Substitutions in a nanobody against a Rhodanobacter XVIPCD protein

The target is an XVIPCD domain-containing protein from Rhodanobacter, possibly a single domain of it. The site consists mainly of strand residues between Gln123 and Gln148, together with neighbouring loops and the helical Gln116. All structures and binding outcomes are computed rather than measured.

Target sequence: MTKLKELGYHDADGNSLEADGSFGPHTRAAVEAFQRDHQLIVDGEVGPRTLHALEQAVQQKSHDETVRLDDLRHPDHALYQQALTGVQHIDATIGRRPDTRSENLAAALAVAAREQGLQRIDQVMLSENGTRAFALEYGSFARMAHVQTAEAVRTSASESSVMWAEANHRDMCHTTVAQPMPVPQPVPQAMGR

Starting nanobody, numbered sequentially: QVQLAETGGGLVQPGGARTLSCAASESISNFNAMGWYRQAPGKPRELVAEIFNSGSTNYGDSLKGRFTISRDNAANTVNLQMNNLAPEDTALYYCNAVVARDLNLSDYWGQGTQVTVSS

Structure prediction before any mutation:
Amino acid sequence: MTKLKELGYHDADGNSLEADGSFGPHTRAAVEAFQRDHQLIVDGEVGPRTLHALEQAVQQKSHDETVRLDDLRHPDHALYQQALTGVQHIDATIGRRPDTRSENLAAALAVAAREQGLQRIDQVMLSENGTRAFALEYGSFARMAHVQTAEAVRTSASESSVMWAEANHRDMCHTTVAQPMPVPQPVPQAMGR
Amino acid sequence: QVQLAETGGGLVQPGGARTLSCAASESISNFNAMGWYRQAPGKPRELVAEIFNSGSTNYGDSLKGRFTISRDNAANTVNLQMNNLAPEDTALYYCNAVVARDLNLSDYWGQGTQVTVSS
């Protein structure tokens, strides 16, 4: 029921749903509205198909509302672009044409770099067997972040952008500042990353 | 050239605890990162925990809170405290160390130590 509220579905009278765990006439009406919108059997019951569609819709809404790392407005767009440049240099070295996997890897590296506090990415390198990719910030003692290459190339840039947003929210909640986090996130993903 | 030696593996009962230690042939302060990875049969190797020269740590999904990585500079070891162990934690645990110098990356692995959680 919390997922229906996050997607903006209401009871038959247009009131916001309560996430109280009770199934009643208001919850049924919201389920029926969702089922109509998603071309499901309109029976007002949360069966396996309706549950699957709810999970997909919530996940898609979260992705749609997140600023992407490849967008110039993103606070860490520069890290993404630096990672992408490094990945494309590797692509060139091994005779590979850059594609969506290159962008996926770059976005994952940007998230990892942010989590480790890197201010820039000076180089991207692969481990000897290629199973890890490293983002390096050079200095008197280099700083680094890394990802597993196979997982990173399969993680979409959209998903990485959500991971970035979750990490950012976690860091802001870690401050002792008494200001609330007012961003109305419809579905914050698990904060236990 | 760099040698890493894992200790502390073995059999443990579910809910039990165990500490793994990784000793290095040179000072652990020389590495940009050290950490622990694990591999169960038929599965890819995965991150368990790592610690960077900054003191920053990183943990595999759902392992934070049960597993804690730390440096012991006096013993020259990187240690992994594992609590509330379950059968899914059964794996070969590898120590890893990474250094980046002069635009080169060196990536070192130990031979691994087996942790087996029996029912």

Each mutant is compared with the baseline, the best design up to that point. Substituted residues always belong to the nanobody.

Under asparagine 32 to phenylalanine, predicted affinity goes down sharply. Asn32, in CDR1, lies against target Phe141 and Met144 and hydrogen-bonds to the backbone of Ala142. Phenylalanine is bulkier and cannot make that bond, which may explain why the mutant has no reliable pose.

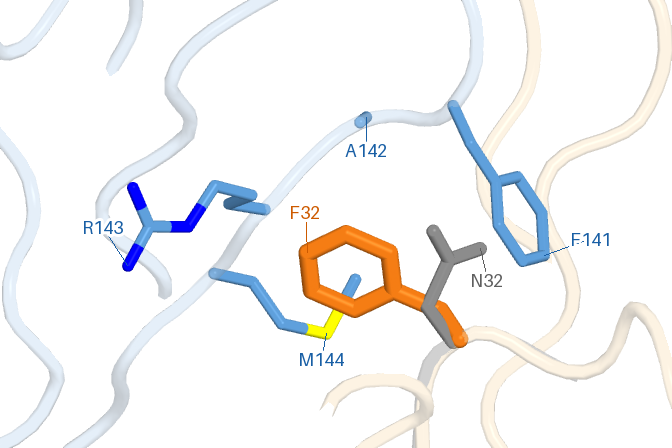
Asparagine 32 to phenylalanine near target Phe141, Ala142 and Met144, with the old side chain gray, the new one orange and target residues blue. These views use one predicted model apiece and draw its polar contacts as dashes; the text goes by what most predictions agree on, which may be fewer bonds.

For serine 29 to phenylalanine with phenylalanine 31 to tyrosine, the prediction flags a drop in affinity. Both original CDR1 residues only graze target Phe141, and neither replacement keeps a steady contact. Nanobody Asp107 gains contact with target Ser127, but the added aromatic bulk finds no partner.

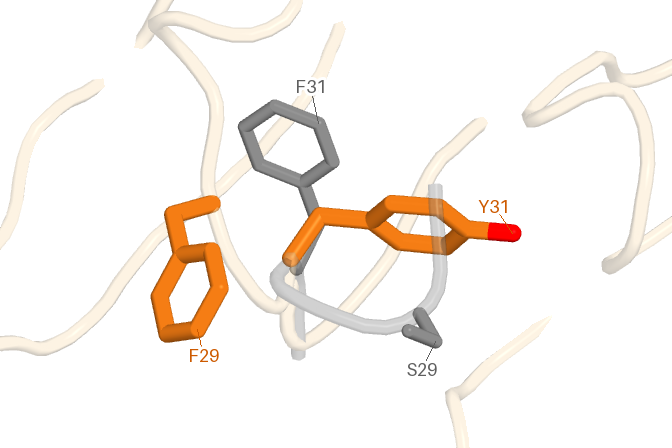
Serine 29 to phenylalanine and phenylalanine 31 to tyrosine, with no target residue close enough to draw.

Leucine 105 to glycine, in short, likely means much worse binding. This CDR3 leucine rests on target Met125 and Phe134, and the mutant cannot be placed with confidence. Glycine removes the side chain and adds flexibility, so the result suggests that this hydrophobic contact helps anchor the loop.

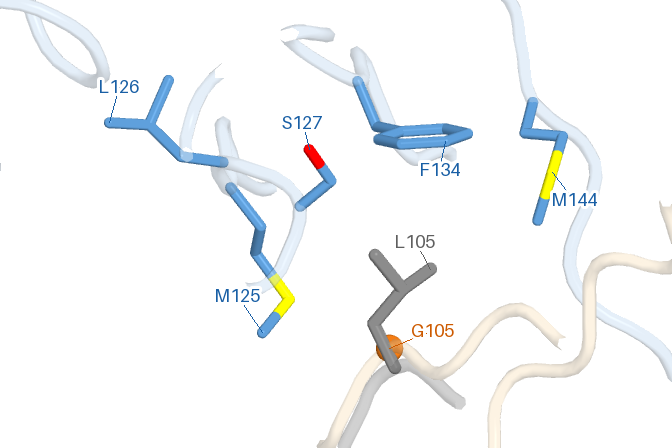
Leucine 105 to glycine near target Met125 and Phe134.

Against the baseline, leucine 103 to serine with leucine 105 to phenylalanine is predicted to bind more weakly. Leu103, also in CDR3, lies against target Tyr138. Serine may be too short to reach that ring, or phenylalanine may fit poorly against Met125 and Phe134, but the pose is too uncertain to tell.

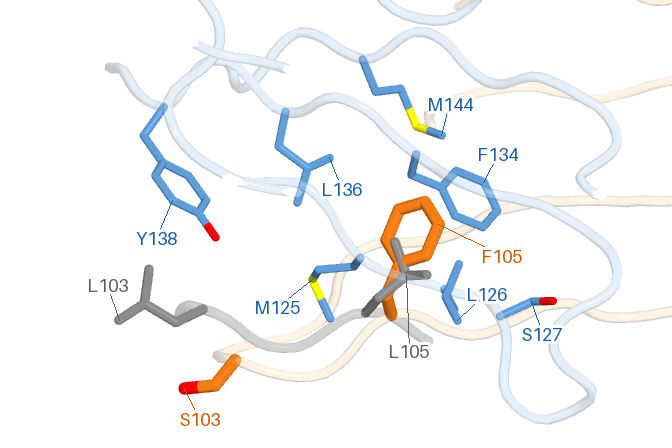
Leucine 103 to serine and leucine 105 to phenylalanine near target Met125, Phe134 and Tyr138.

Asparagine 96 to histidine with leucine 105 to phenylalanine makes predicted binding much weaker. Asn96, at the base of CDR3, hydrogen-bonds to target Arg132, and a histidine ring may not reproduce that geometry. No dependable pose emerges, and either substitution could be responsible.

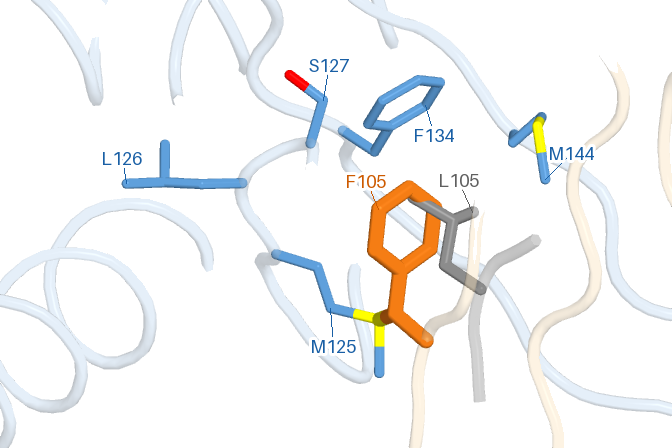
Leucine 105 to phenylalanine near target Met125 and Phe134.

Under valine 98 to glutamine with leucine 105 to phenylalanine, computed affinity falls steeply. Val98 in CDR3 sits on target Phe134 and Met144, a nonpolar surface that would offer little to a glutamine amide. The mutant has no settled pose, and the two effects cannot be separated.

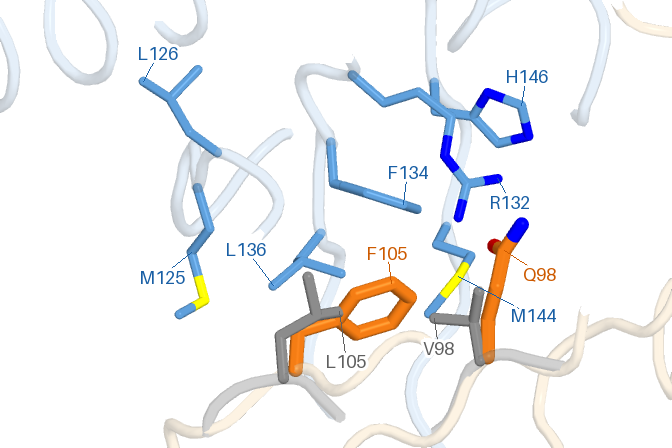
Valine 98 to glutamine and leucine 105 to phenylalanine near target Met125, Phe134 and Met144.

For leucine 103 to arginine, the prediction flags a rise in affinity. The pose shifts, and arginine lies against target Tyr138 as leucine did. Its long chain and flat, charged tip can suit an aromatic ring, although the contacts alone do not explain the gain. Arg103 enters the baseline.

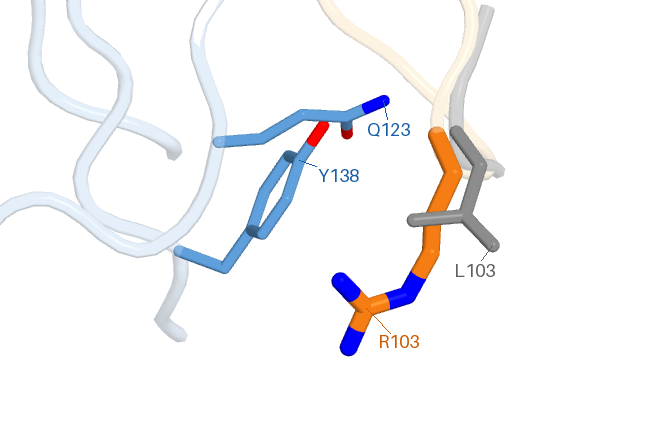
Leucine 103 to arginine near target Gln123 and Tyr138.

The verdict on tyrosine 59 to leucine with leucine 105 to phenylalanine is likely much worse binding, and the pose is unreliable. Tyr59 in CDR2 has no steady target contact, whereas Leu105 now touches Met125, Phe134 and Leu136. Suspicion falls on Phe105, although Tyr59 could support the nanobody's own fold.

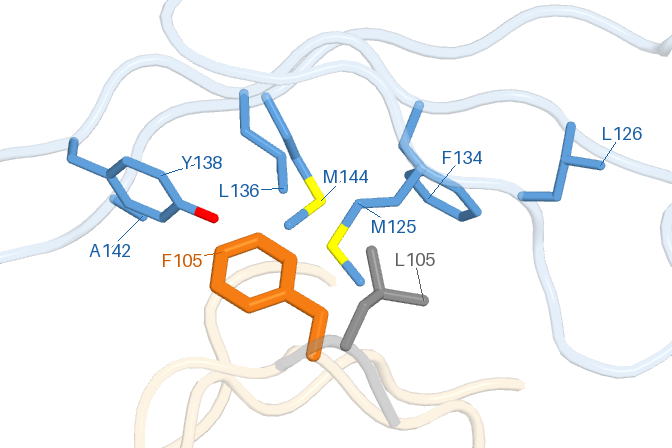
Leucine 105 to phenylalanine near target Met125, Phe134 and Leu136.

Against the baseline, phenylalanine 31 to leucine with serine 56 to asparagine is predicted to bind more strongly. Position 31 still only brushes target Phe141. In CDR2, the hydrogen bond from Ser56 to target Gln116 gives way to one from Asn56 to that residue's backbone, and the pose shifts. The longer amide may reach a better partner, but neither substitution is tested alone. Both are carried forward.

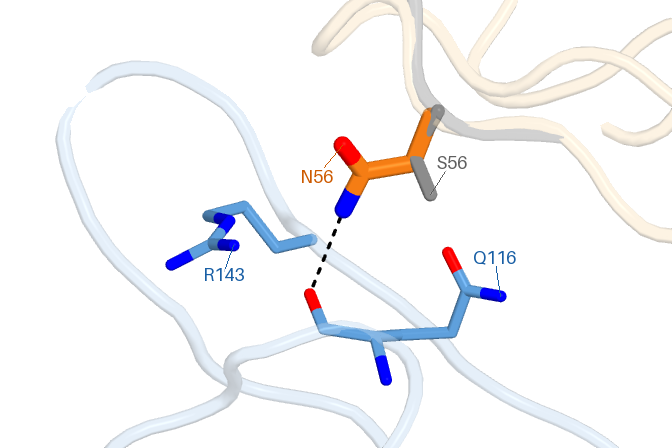
Serine 56 to asparagine near target Gln116 and Arg143.

Asparagine 32 to threonine with asparagine 96 to leucine makes modelled binding far weaker, leaving no credible pose. The two asparagines hydrogen-bond to the target's Ala142 backbone and Arg132, respectively. Threonine may be too short to preserve the first bond, and a leucine side chain cannot form the second.

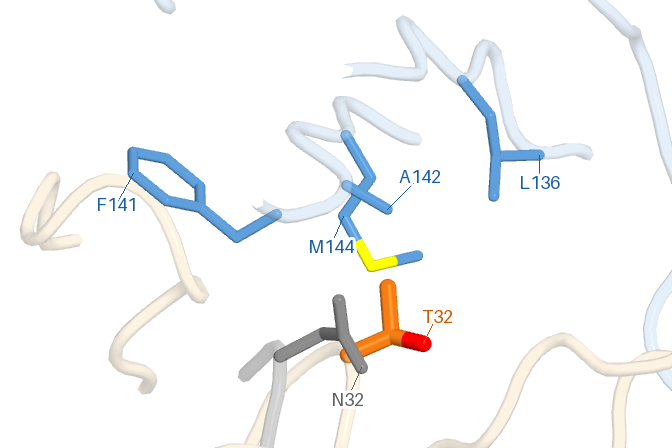
Asparagine 32 to threonine near target Phe141, Ala142 and Met144.

Under asparagine 96 to tyrosine with aspartate 107 to tyrosine, predicted affinity goes down heavily. Both CDR3 residues engage target Arg132, Asp107 through a salt bridge. Removing the aspartate should relieve its repulsion with nearby target Glu128, but it sacrifices that bridge, and two large rings may crowd the arginine. The model cannot place the mutant reliably.

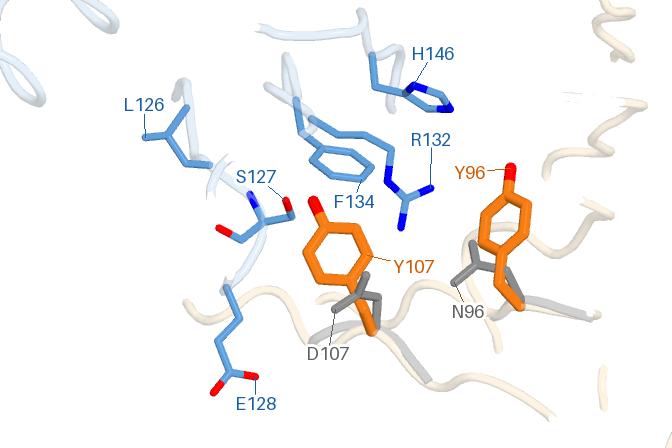
Asparagine 96 and aspartate 107, each to tyrosine, near target Glu128 and Arg132.

For asparagine 30 to aspartate with leucine 105 to tyrosine, the prediction flags a large loss of affinity. Asn30 in CDR1 makes only glancing contact with target Phe141. The pose is uncertain, but the likelier cause is tyrosine, which would bring a ring and a hydroxyl to the nonpolar Met125 and Phe134.

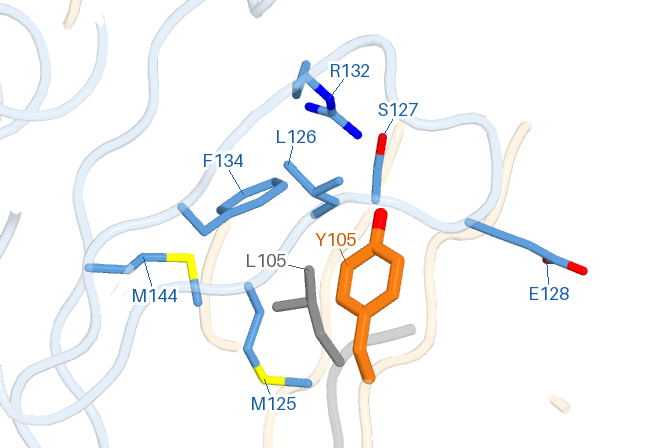
Leucine 105 to tyrosine near target Met125 and Phe134.

Asparagine 53 to aspartate with threonine 57 to valine comes down to likely worse binding. In CDR2, Asn53 rests on target Phe141, whereas aspartate only skims Phe141 and Ala142, perhaps because a negative charge suits the ring poorly. Val57 loses threonine's faint contact with Gln116. The pose shifts, parting nanobody Asn32 from Phe141 and Asp107 from Glu128.

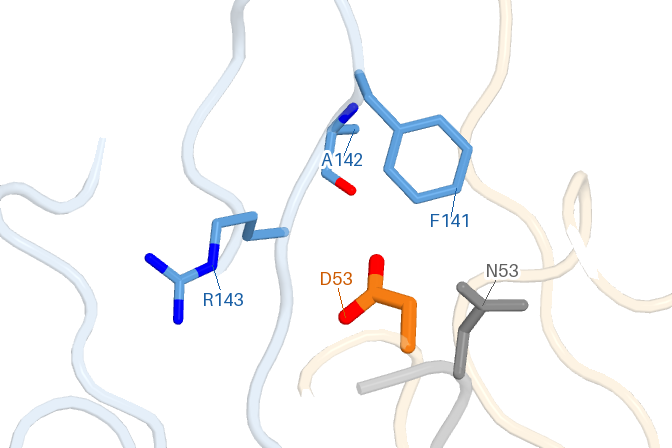
Asparagine 53 to aspartate near target Phe141, Ala142 and Arg143.

Against the baseline, asparagine 53 to methionine with asparagine 58 to lysine is expected to bind more strongly. Met53 keeps the contact with target Phe141, using a flexible, nonpolar chain suited to the ring. Asn58 in CDR2 only grazes Gln116, but the longer lysine hydrogen-bonds to the backbone of target His146. Nanobody Ser54 gains contact with Phe141 as Asn32 loses it, and Leu105 again reaches Leu136. Either substitution may contribute, and both join the baseline.

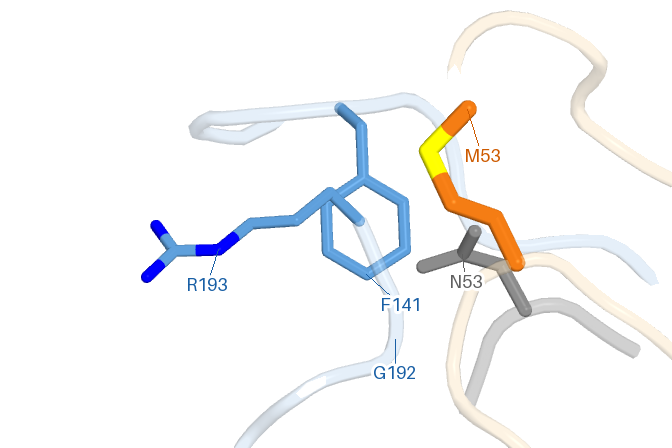
Asparagine 53 to methionine near target Phe141, Gly192 and Arg193.

Serine 54 to valine with threonine 57 to isoleucine makes predicted binding weaker. Val54 keeps serine's contact with target Phe141 and adds Arg143, while Ile57 loses the light touch on Gln116. Nanobody Phe52 also leaves target His146, and Asn56 loses a hydrogen bond to Gln116, suggesting that these nonpolar replacements disturb CDR2.

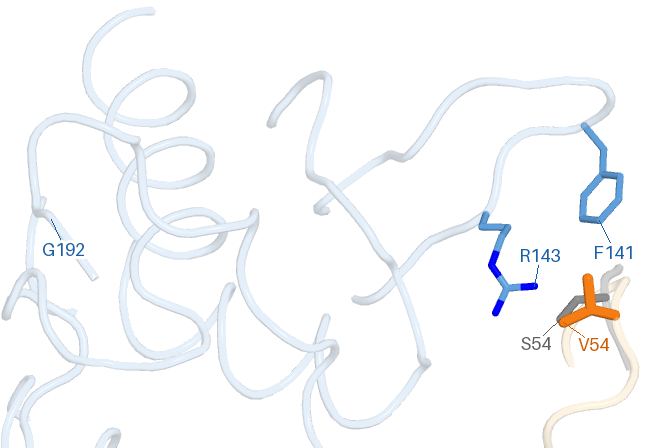
Serine 54 to valine near target Phe141 and Arg143.

Under alanine 100 to tyrosine, predicted affinity holds about steady. This CDR3 alanine scarcely reaches target Leu136, Ala142 and Met144. Tyrosine lies against Met125, Leu136, Tyr138 and Ala142 and hydrogen-bonds to Tyr138. However, nanobody Arg103 loses Tyr138, Leu105 loses Leu136, and Asn56 loses a bond to Gln116, so gains and losses appear to cancel. Ala100 stays.

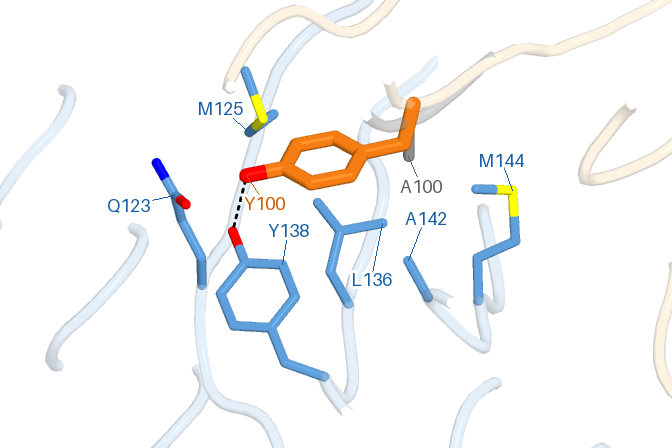
Alanine 100 to tyrosine near target Met125, Leu136, Tyr138 and Ala142.

The best design carries Leu31, Met53, Asn56, Lys58 and Arg103. It is predicted to bind far better than the starting nanobody, and its interface is modelled with confidence.

Final sequence: QVQLAETGGGLVQPGGARTLSCAASESISNLNAMGWYRQAPGKPRELVAEIFMSGNTKYGDSLKGRFTISRDNAANTVNLQMNNLAPEDTALYYCNAVVARDRNLSDYWGQGTQVTVSS

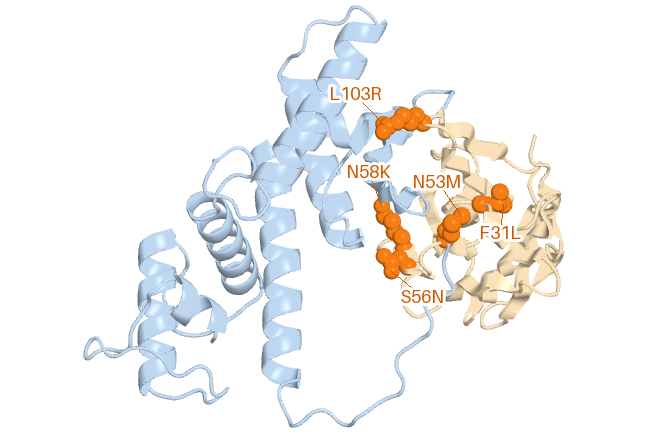
The final complex, with the target pale blue, the nanobody pale orange and the substituted side chains as orange spheres.

The predictions favor aliphatic side chains on the target's nonpolar strand surface, with nanobody Leu105 on Met125, Phe134 and Leu136, and Val98 on Phe134 and Met144. Polar partners surround this patch. Nanobody Asn32 bonds to the Ala142 backbone and Glu50 to His146, while framework Tyr37, Asn96 and Asp107 hold Arg132. Nanobody Phe52 covers Gln116, Met144 and His146.

At the edges, the predictions favor long side chains against the target's rings, namely Arg103 on Tyr138 and Met53 on Phe141. They also favor polar groups that reach its backbone, Asn56 at Gln116 and Lys58 at His146. Of these, only Arg103 is tested alone.

The clearest substitutions to avoid are glycine at nanobody position 105 and phenylalanine at 32. Aromatics at 105, replacements for Asn96, Val98 or Asp107, aspartate at 53 and nonpolar residues at 57 also accompany weaker predicted binding, though always alongside a second substitution. Added contacts, as with Tyr100, bring no predicted benefit when existing ones are lost in exchange.